Antibody Fv mutants against a Paenibacillus recombinase family protein

Target sequence: MSDKEAVIYCRVGREEQLMDKEAIIYCRTATTEQDINAQLELCKKHANEQGYTIENVFWDHGVSTNADRPKFDDLRKFMDGNPNGTLIVSSYDRLHRDSISMYNFIQFAKGANYNVVSASNNDSSLKELELICGIDKMVKEQEASE

Starting Fv, numbered sequentially along each chain: VH: QVQLQESGPGLVKPSETLSLTCTVSGFLVSYRGWHWVRQAPGKGLEWLGVIYSSGETDYNTPFTSRLTISVDTSKNQFSLKLSSVTAADTAVYYCARGLGRSDNHWGQGTLVTVSS VL: EIVLTQSPDFQSVTPKEKVTITCRASQSIHKTLHWYQQKPDQSPKLLIKHASILESGIPSRFSGSGSGTDFTLTINSLEAEDAATYYCQQNLGGLSTFGQGTKLEIK

Modelled complex:
Amino acid sequence: MSDKEAVIYCRVGREEQLMDKEAIIYCRTATTEQDINAQLELCKKHANEQGYTIENVFWDHGVSTNADRPKFDDLRKFMDGNPNGTLIVSSYDRLHRDSISMYNFIQFAKGANYNVVSASNNDSSLKELELICGIDKMVKEQEASE
Amino acid sequence: QVQLQESGPGLVKPSETLSLTCTVSGFLVSYRGWHWVRQAPGKGLEWLGVIYSSGETDYNTPFTSRLTISVDTSKNQFSLKLSSVTAADTAVYYCARGLGRSDNHWGQGTLVTVSS
Amino acid sequence: EIVLTQSPDFQSVTPKEKVTITCRASQSIHKTLHWYQQKPDQSPKLLIKHASILESGIPSRFSGSGSGTDFTLTINSLEAEDAATYYCQQNLGGLSTFGQGTKLEIK
């Protein structure tokens, strides 16, 4: 590959990535008294600050992580059919609160080539969360196989 | 290099089942969502439904009782079956990938006529 | 069900003129609105995604704008090859609908 070809290829690739920096949003409130629009606006603000274009929005209002979540199911189907993206949540516990479910979702998102991003300053990095949840999963699985 | 090609009978009798297959080349069918869209002569585009890599489907509401979309990963194909057809189902049928996305691709379309 | 209503249904246009086509959604779809061009006997072609992002290879005379419920496709200096039918499409929440189409003809 000539130096000229390599330079042109890299520049075009970087510009396309910046133009195609797209995200989807998932919001969930556990009770109907919580304001889902506040979560959505937080995610939109984070997307704007990081240069994302909002591709799609999914929301479950007044639904706990232990109940049926029809829009979370729609989210998973969308990610599976439209890989290579970014998912923004207001905090990671909008997706799952228990370690095993969260670990499994992180692996699913990796399989769909998705970055999962929290708009919350209080959340650890996704890598740290994956490690913690993975350790908890291994410990629980070891205890069950006793 | 991705290509989609619709195939199937061009003529279907009323009350029978319309059956079409989309053959995908240059890409594995198991790695995207795949759509069927139709267009009656002189009319607009009408989205029929989508099948995901998981085998799950979503159908446009008027078609939920008559439409089945399926995938055959061994042949790298996905298919449409529309039961109990009438003349109103006469249309060009397109298979497609990536509606609203840069990886958008369409087949050439195939006309299916519903007639005695 | 989200309904998309395009305007006008049909327009006869002189070359080099500016053309504006609108699409109105029955509820807010944020920016999940896309534009397609379809020439006679051809498959649709994606022009613009996410209301305003021009696809690679599409001439710069095409542009899109809007958010929420009101969206616009603009062709700033119409060329003869732009004679076609134009469709808006939304996919909020993963389910798609198309507008009824706008046919442009050259005078």

All structures and binding effects described here are computed predictions, not experimental measurements.

Mutant 1. Light-chain Thr32 to Val alters a CDR-L1 residue that rests against target Asn56. The mutation is predicted to improve binding, and this mutant becomes the current lead. Valine keeps the same contact with a methyl in place of the hydroxyl, so a nonpolar group may simply fit better here.

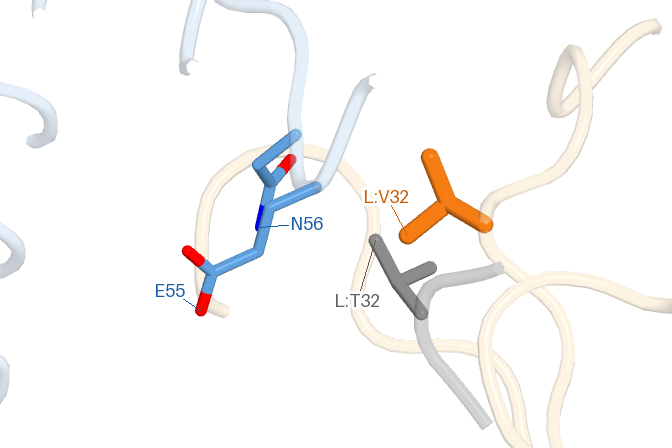
Light-chain Thr32 to Val beside target Glu55 and Asn56, with the old side chain gray, the new one orange and target residues blue. Here and below, any dashes link polar atoms that lie close in one sampled model; a bond that most other predictions lack is treated as absent in the text.

Mutant 2. Light-chain Gly93 to Thr adds a side chain in CDR-L3, where the glycine backbone hydrogen-bonds to target Asn56. It is computed to be strongly unfavorable and is not kept. No reliable binding arrangement emerges; threonine's branched β-carbon may disturb the backbone geometry behind that bond.

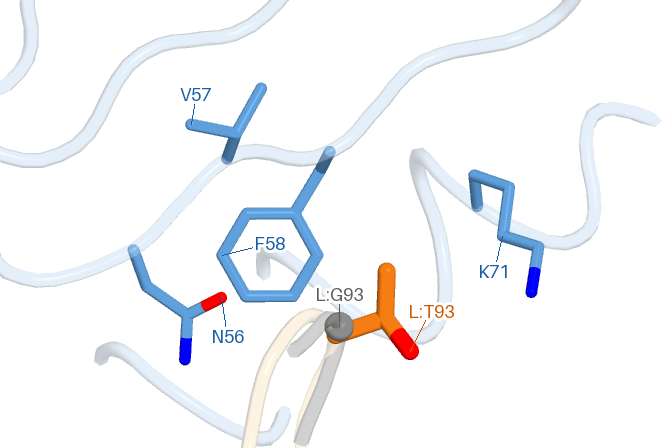
Light-chain Gly93 to Thr, overlaid on the lead's pose, with target Asn56, Val57, Phe58 and Lys71.

Mutant 3. Heavy-chain Ser102 to Leu enlarges a CDR-H3 residue that only grazes target Asp20. Predicted binding is severely impaired, and the current lead stands. The complex becomes uncertain, perhaps because a bulky hydrophobic group fits poorly beside the charged aspartate.

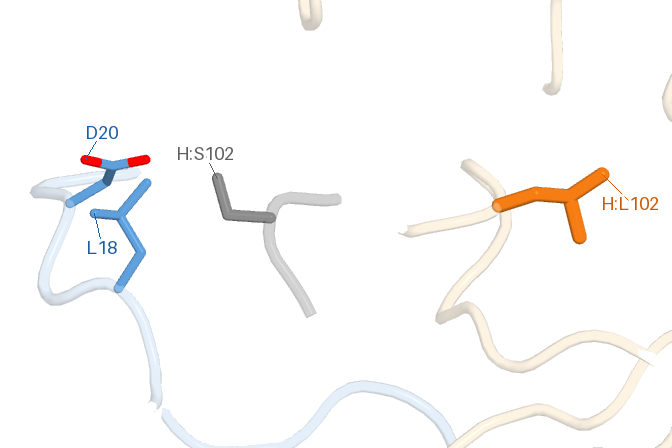
Heavy-chain Ser102 to Leu, overlaid on the lead's pose, with target Leu18 and Asp20.

Mutant 4. Light-chain Leu92 to Ser shortens a CDR-L3 side chain lying against target Val57 and Trp59. The computed effect is highly unfavorable, so leucine stays. The mutant cannot be placed with confidence; serine is probably too small and polar to cover these hydrophobic strand residues.

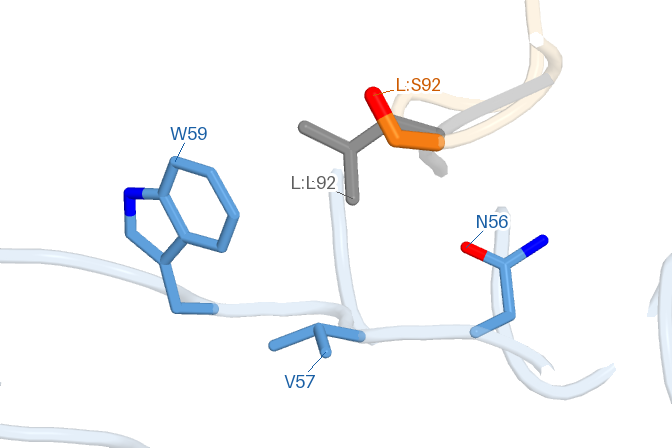
Light-chain Leu92 to Ser, overlaid on the lead's pose, with target Asn56, Val57 and Trp59.

Mutant 5. Heavy-chain Asp58 to Ser removes a CDR-H2 charge that pairs with target Lys77 but also lies near target Asp74. Predicted binding is essentially unchanged, and the current lead is retained. Serine scarcely reaches the lysine, which gains a hydrogen bond to the heavy-chain Thr57 backbone. This bond and reduced repulsion may offset the lost salt bridge.

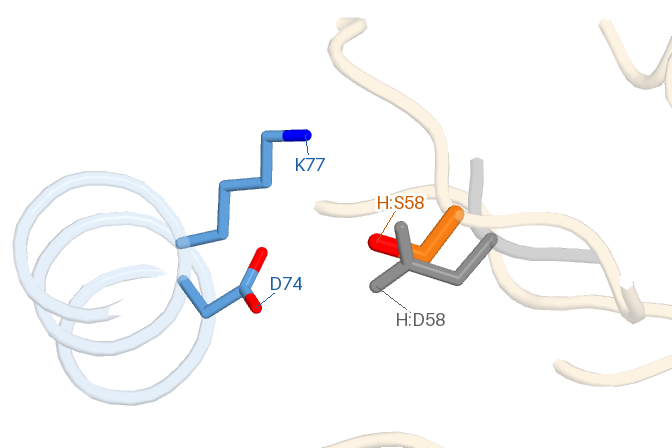
Heavy-chain Asp58 to Ser, with target Asp74 and Lys77.

Mutant 6. Light-chain Gly93 to Phe puts an aromatic ring on the residue whose backbone bonds to target Asn56. The mutation is computed to be favorable and joins Val32 in the current lead's light chain. The bond persists, and phenylalanine contacts target Val57, Phe58 and Trp59 on the strand and the helical Lys71 and Asp74. Covering this surface probably explains the gain, although heavy-chain Glu56 also acquires a salt bridge to target Arg76.

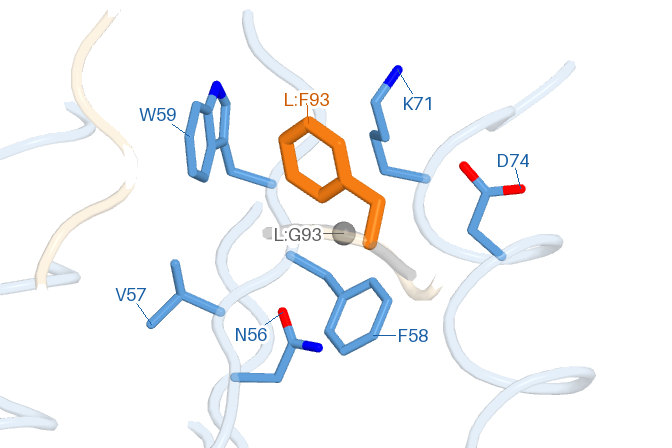
Light-chain Gly93 to Phe, with target Asn56, Val57, Phe58, Trp59, Lys71 and Asp74.

Mutant 7. Heavy-chain Arg32 to Tyr replaces a CDR-H1 residue that leans on target Pro83. It is predicted to improve binding and is carried into the current lead. Tyrosine meets both target Gly81 and Pro83, suggesting that a flat ring suits this helix-to-loop junction. Elsewhere, a hydrogen bond from heavy-chain Ser53 shifts to the backbone of target Asp80. Heavy-chain Asp58 is no longer close to target Asp74, while light-chain Glu55 approaches the similarly charged target Asp20.

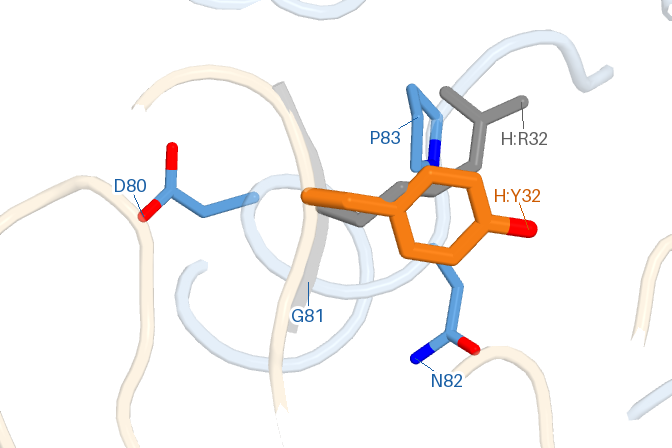
Heavy-chain Arg32 to Tyr, overlaid in the mutant's pose, with target Asp80, Gly81, Asn82 and Pro83.

Mutant 8. Heavy-chain Ser53 to Asp changes a CDR-H2 residue that hydrogen-bonds to target Asp80 through both backbone and side chain. The mutation is predicted to impair binding greatly and is dropped. No dependable pose results, plausibly because the serine hydroxyl gives way to a carboxylate that repels the target aspartate.

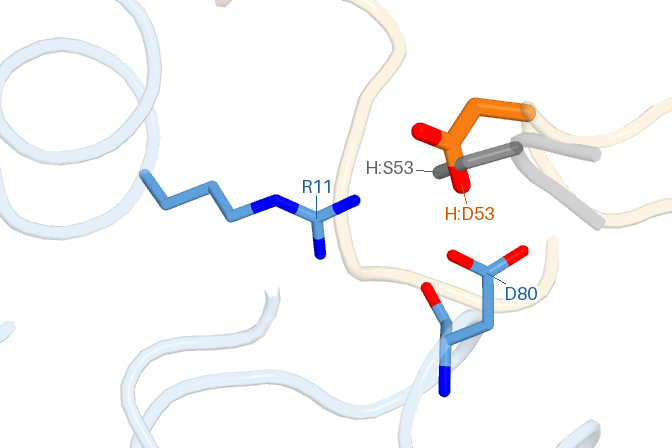
Heavy-chain Ser53 to Asp, overlaid on the lead's pose, with target Arg11 and Asp80.

Mutant 9. Heavy-chain Glu56 to Asp shortens a CDR-H2 acid lying against target Lys77. The computed effect is about neutral, leaving the current lead in place. Aspartate preserves both contact and charge, so the extra length appears to matter little.

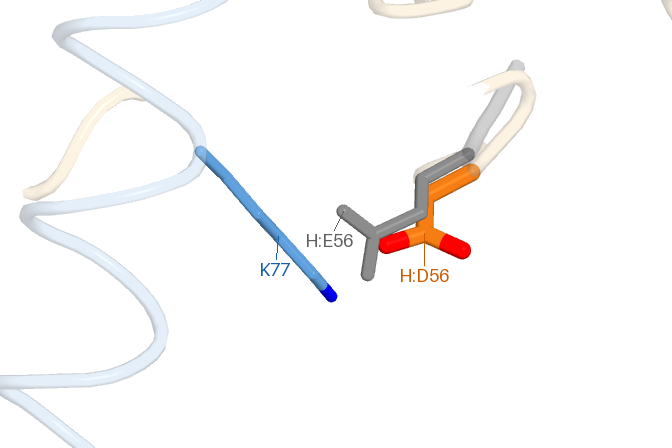
Heavy-chain Glu56 to Asp, with target Lys77.

Mutant 10. Light-chain Leu92 to Tyr enlarges a residue that now only brushes target Asn56, Val57 and Trp59. This is computed to be very unfavorable and is not adopted. The pose is uncertain, and such light contacts do not explain the loss. Since serine also fares poorly, leucine's size and shape may support the loop itself.

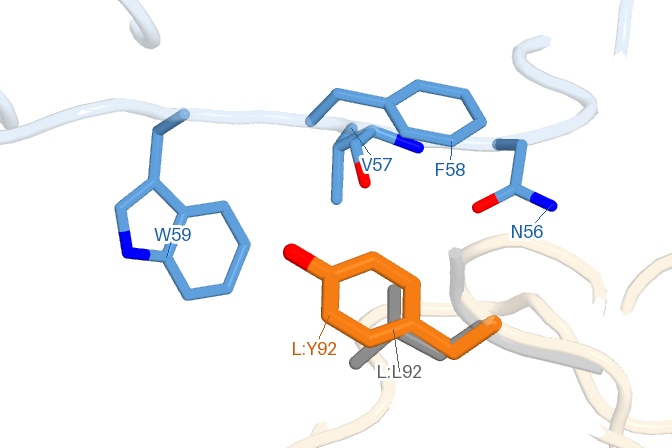
Light-chain Leu92 to Tyr, overlaid on the lead's pose, with target Asn56, Val57, Phe58 and Trp59.

Mutant 11. Heavy-chain Arg101 to His replaces a CDR-H3 residue that forms a salt bridge with target Glu55 and hydrogen-bonds to the target backbone at Asn82 and Pro83. A large impairment of binding is predicted, and arginine remains. No convincing complex is obtained; histidine, shorter and mostly uncharged, probably cannot span these partners.

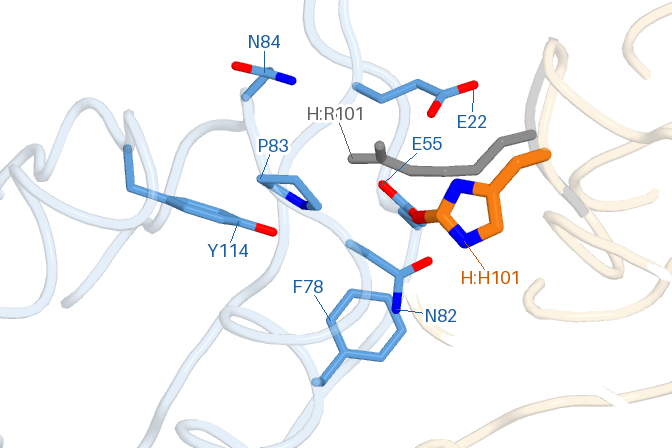
Heavy-chain Arg101 to His, with target residues including Glu55, Asn82 and Pro83.

Mutant 12. Heavy-chain Asp103 to Ala trims a CDR-H3 residue in contact with target Met19. The mutation is computed to be strongly unfavorable, and the current lead is unchanged. The Fv docks differently, with alanine making no consistent target contact. The lost contact hardly explains so large an effect, and aspartate may also help shape the loop.

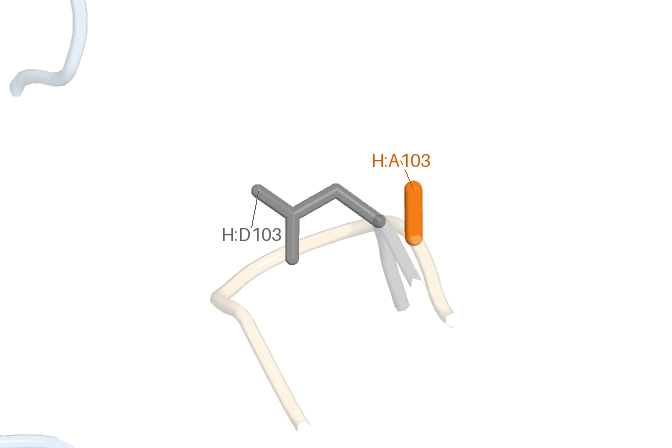
Heavy-chain Asp103 to Ala, overlaid in the mutant's pose, with no target residue near enough to draw.

Mutant 13. Light-chain Phe93 to Val alters the residue that bonds to target Asn56 and covers target Val57, Phe58, Trp59 and Lys71. It is predicted to impair binding sharply, so phenylalanine is kept. The Fv shifts, and valine instead meets target Lys44 and Asn48. Ring loss probably contributes, but glycine is tolerated here and threonine is not, which also implicates β-branching.

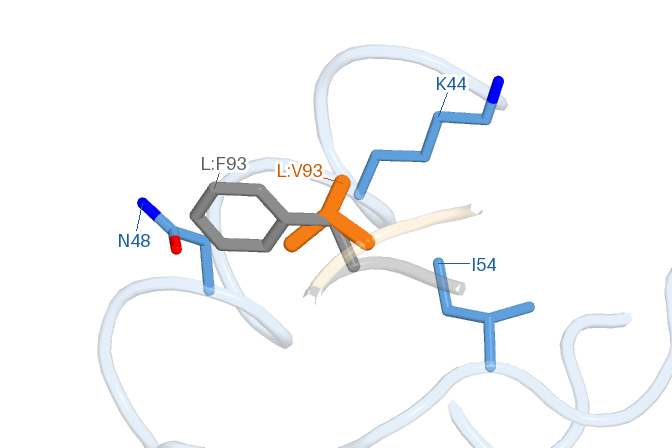
Light-chain Phe93 to Val, overlaid in the mutant's pose, with target Lys44, Asn48 and Ile54.

Mutant 14. Light-chain His30 to Phe exchanges a CDR-L1 ring that sits against target Val57 and Trp59. Little change in binding is predicted, and histidine is retained. Phenylalanine keeps these contacts and reaches target Leu40, while heavy-chain Tyr31 loses contact with target Cys10; the effects may cancel.

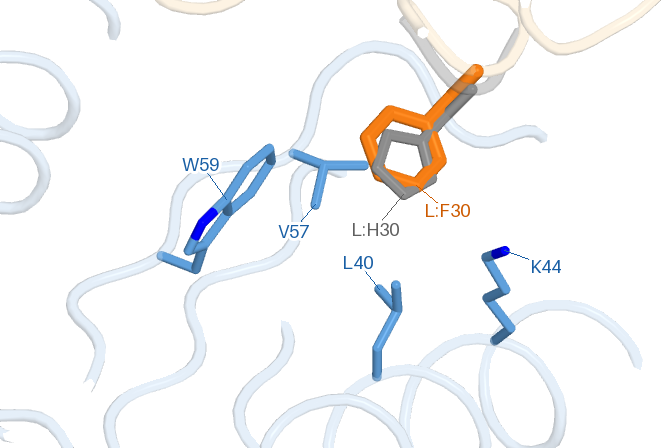
Light-chain His30 to Phe, with target Leu40, Lys44, Val57 and Trp59.

The best design overall is mutant 7, which combines light-chain Thr32 to Val and Gly93 to Phe with heavy-chain Arg32 to Tyr. It is predicted to bind far better than the starting Fv, with a confidently modelled interface.

Final sequence: VH: QVQLQESGPGLVKPSETLSLTCTVSGFLVSYYGWHWVRQAPGKGLEWLGVIYSSGETDYNTPFTSRLTISVDTSKNQFSLKLSSVTAADTAVYYCARGLGRSDNHWGQGTLVTVSS VL: EIVLTQSPDFQSVTPKEKVTITCRASQSIHKVLHWYQQKPDQSPKLLIKHASILESGIPSRFSGSGSGTDFTLTINSLEAEDAATYYCQQNLFGLSTFGQGTKLEIK

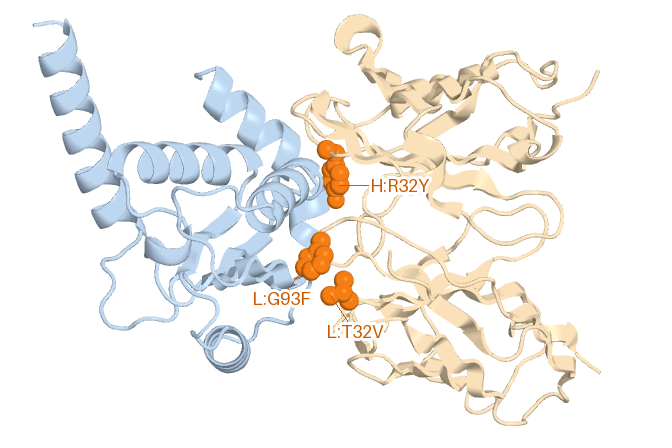
The final complex, with the target pale blue, the Fv pale orange and the mutated side chains as orange spheres.

Along the target strand from Asn56 to Trp59, the predictions favor nonpolar light-chain residues of particular shapes: phenylalanine at 93, leucine at 92 and valine at 32, with either histidine or phenylalanine at 30. Around target Asp80 to Pro83, they favor the heavy-chain Tyr32 ring, the small Ser53 hydroxyl and the long, cationic Arg101, which also reaches target Glu55. Untested contacts include light-chain Lys49 with target Asp20 and Glu22, heavy-chain Arg97 with target Glu15, and heavy-chain Phe27 and Tyr31 with target Cys10 and Arg11.

Heavy-chain positions 56 and 58 tolerate aspartate and serine, respectively. The predictions disfavor β-branched residues at light-chain 93, serine or tyrosine at light-chain 92, an acid at heavy-chain 53 and histidine at heavy-chain 101. They also favor keeping the small, polar heavy-chain Ser102 and Asp103, despite their sparse contact with the target.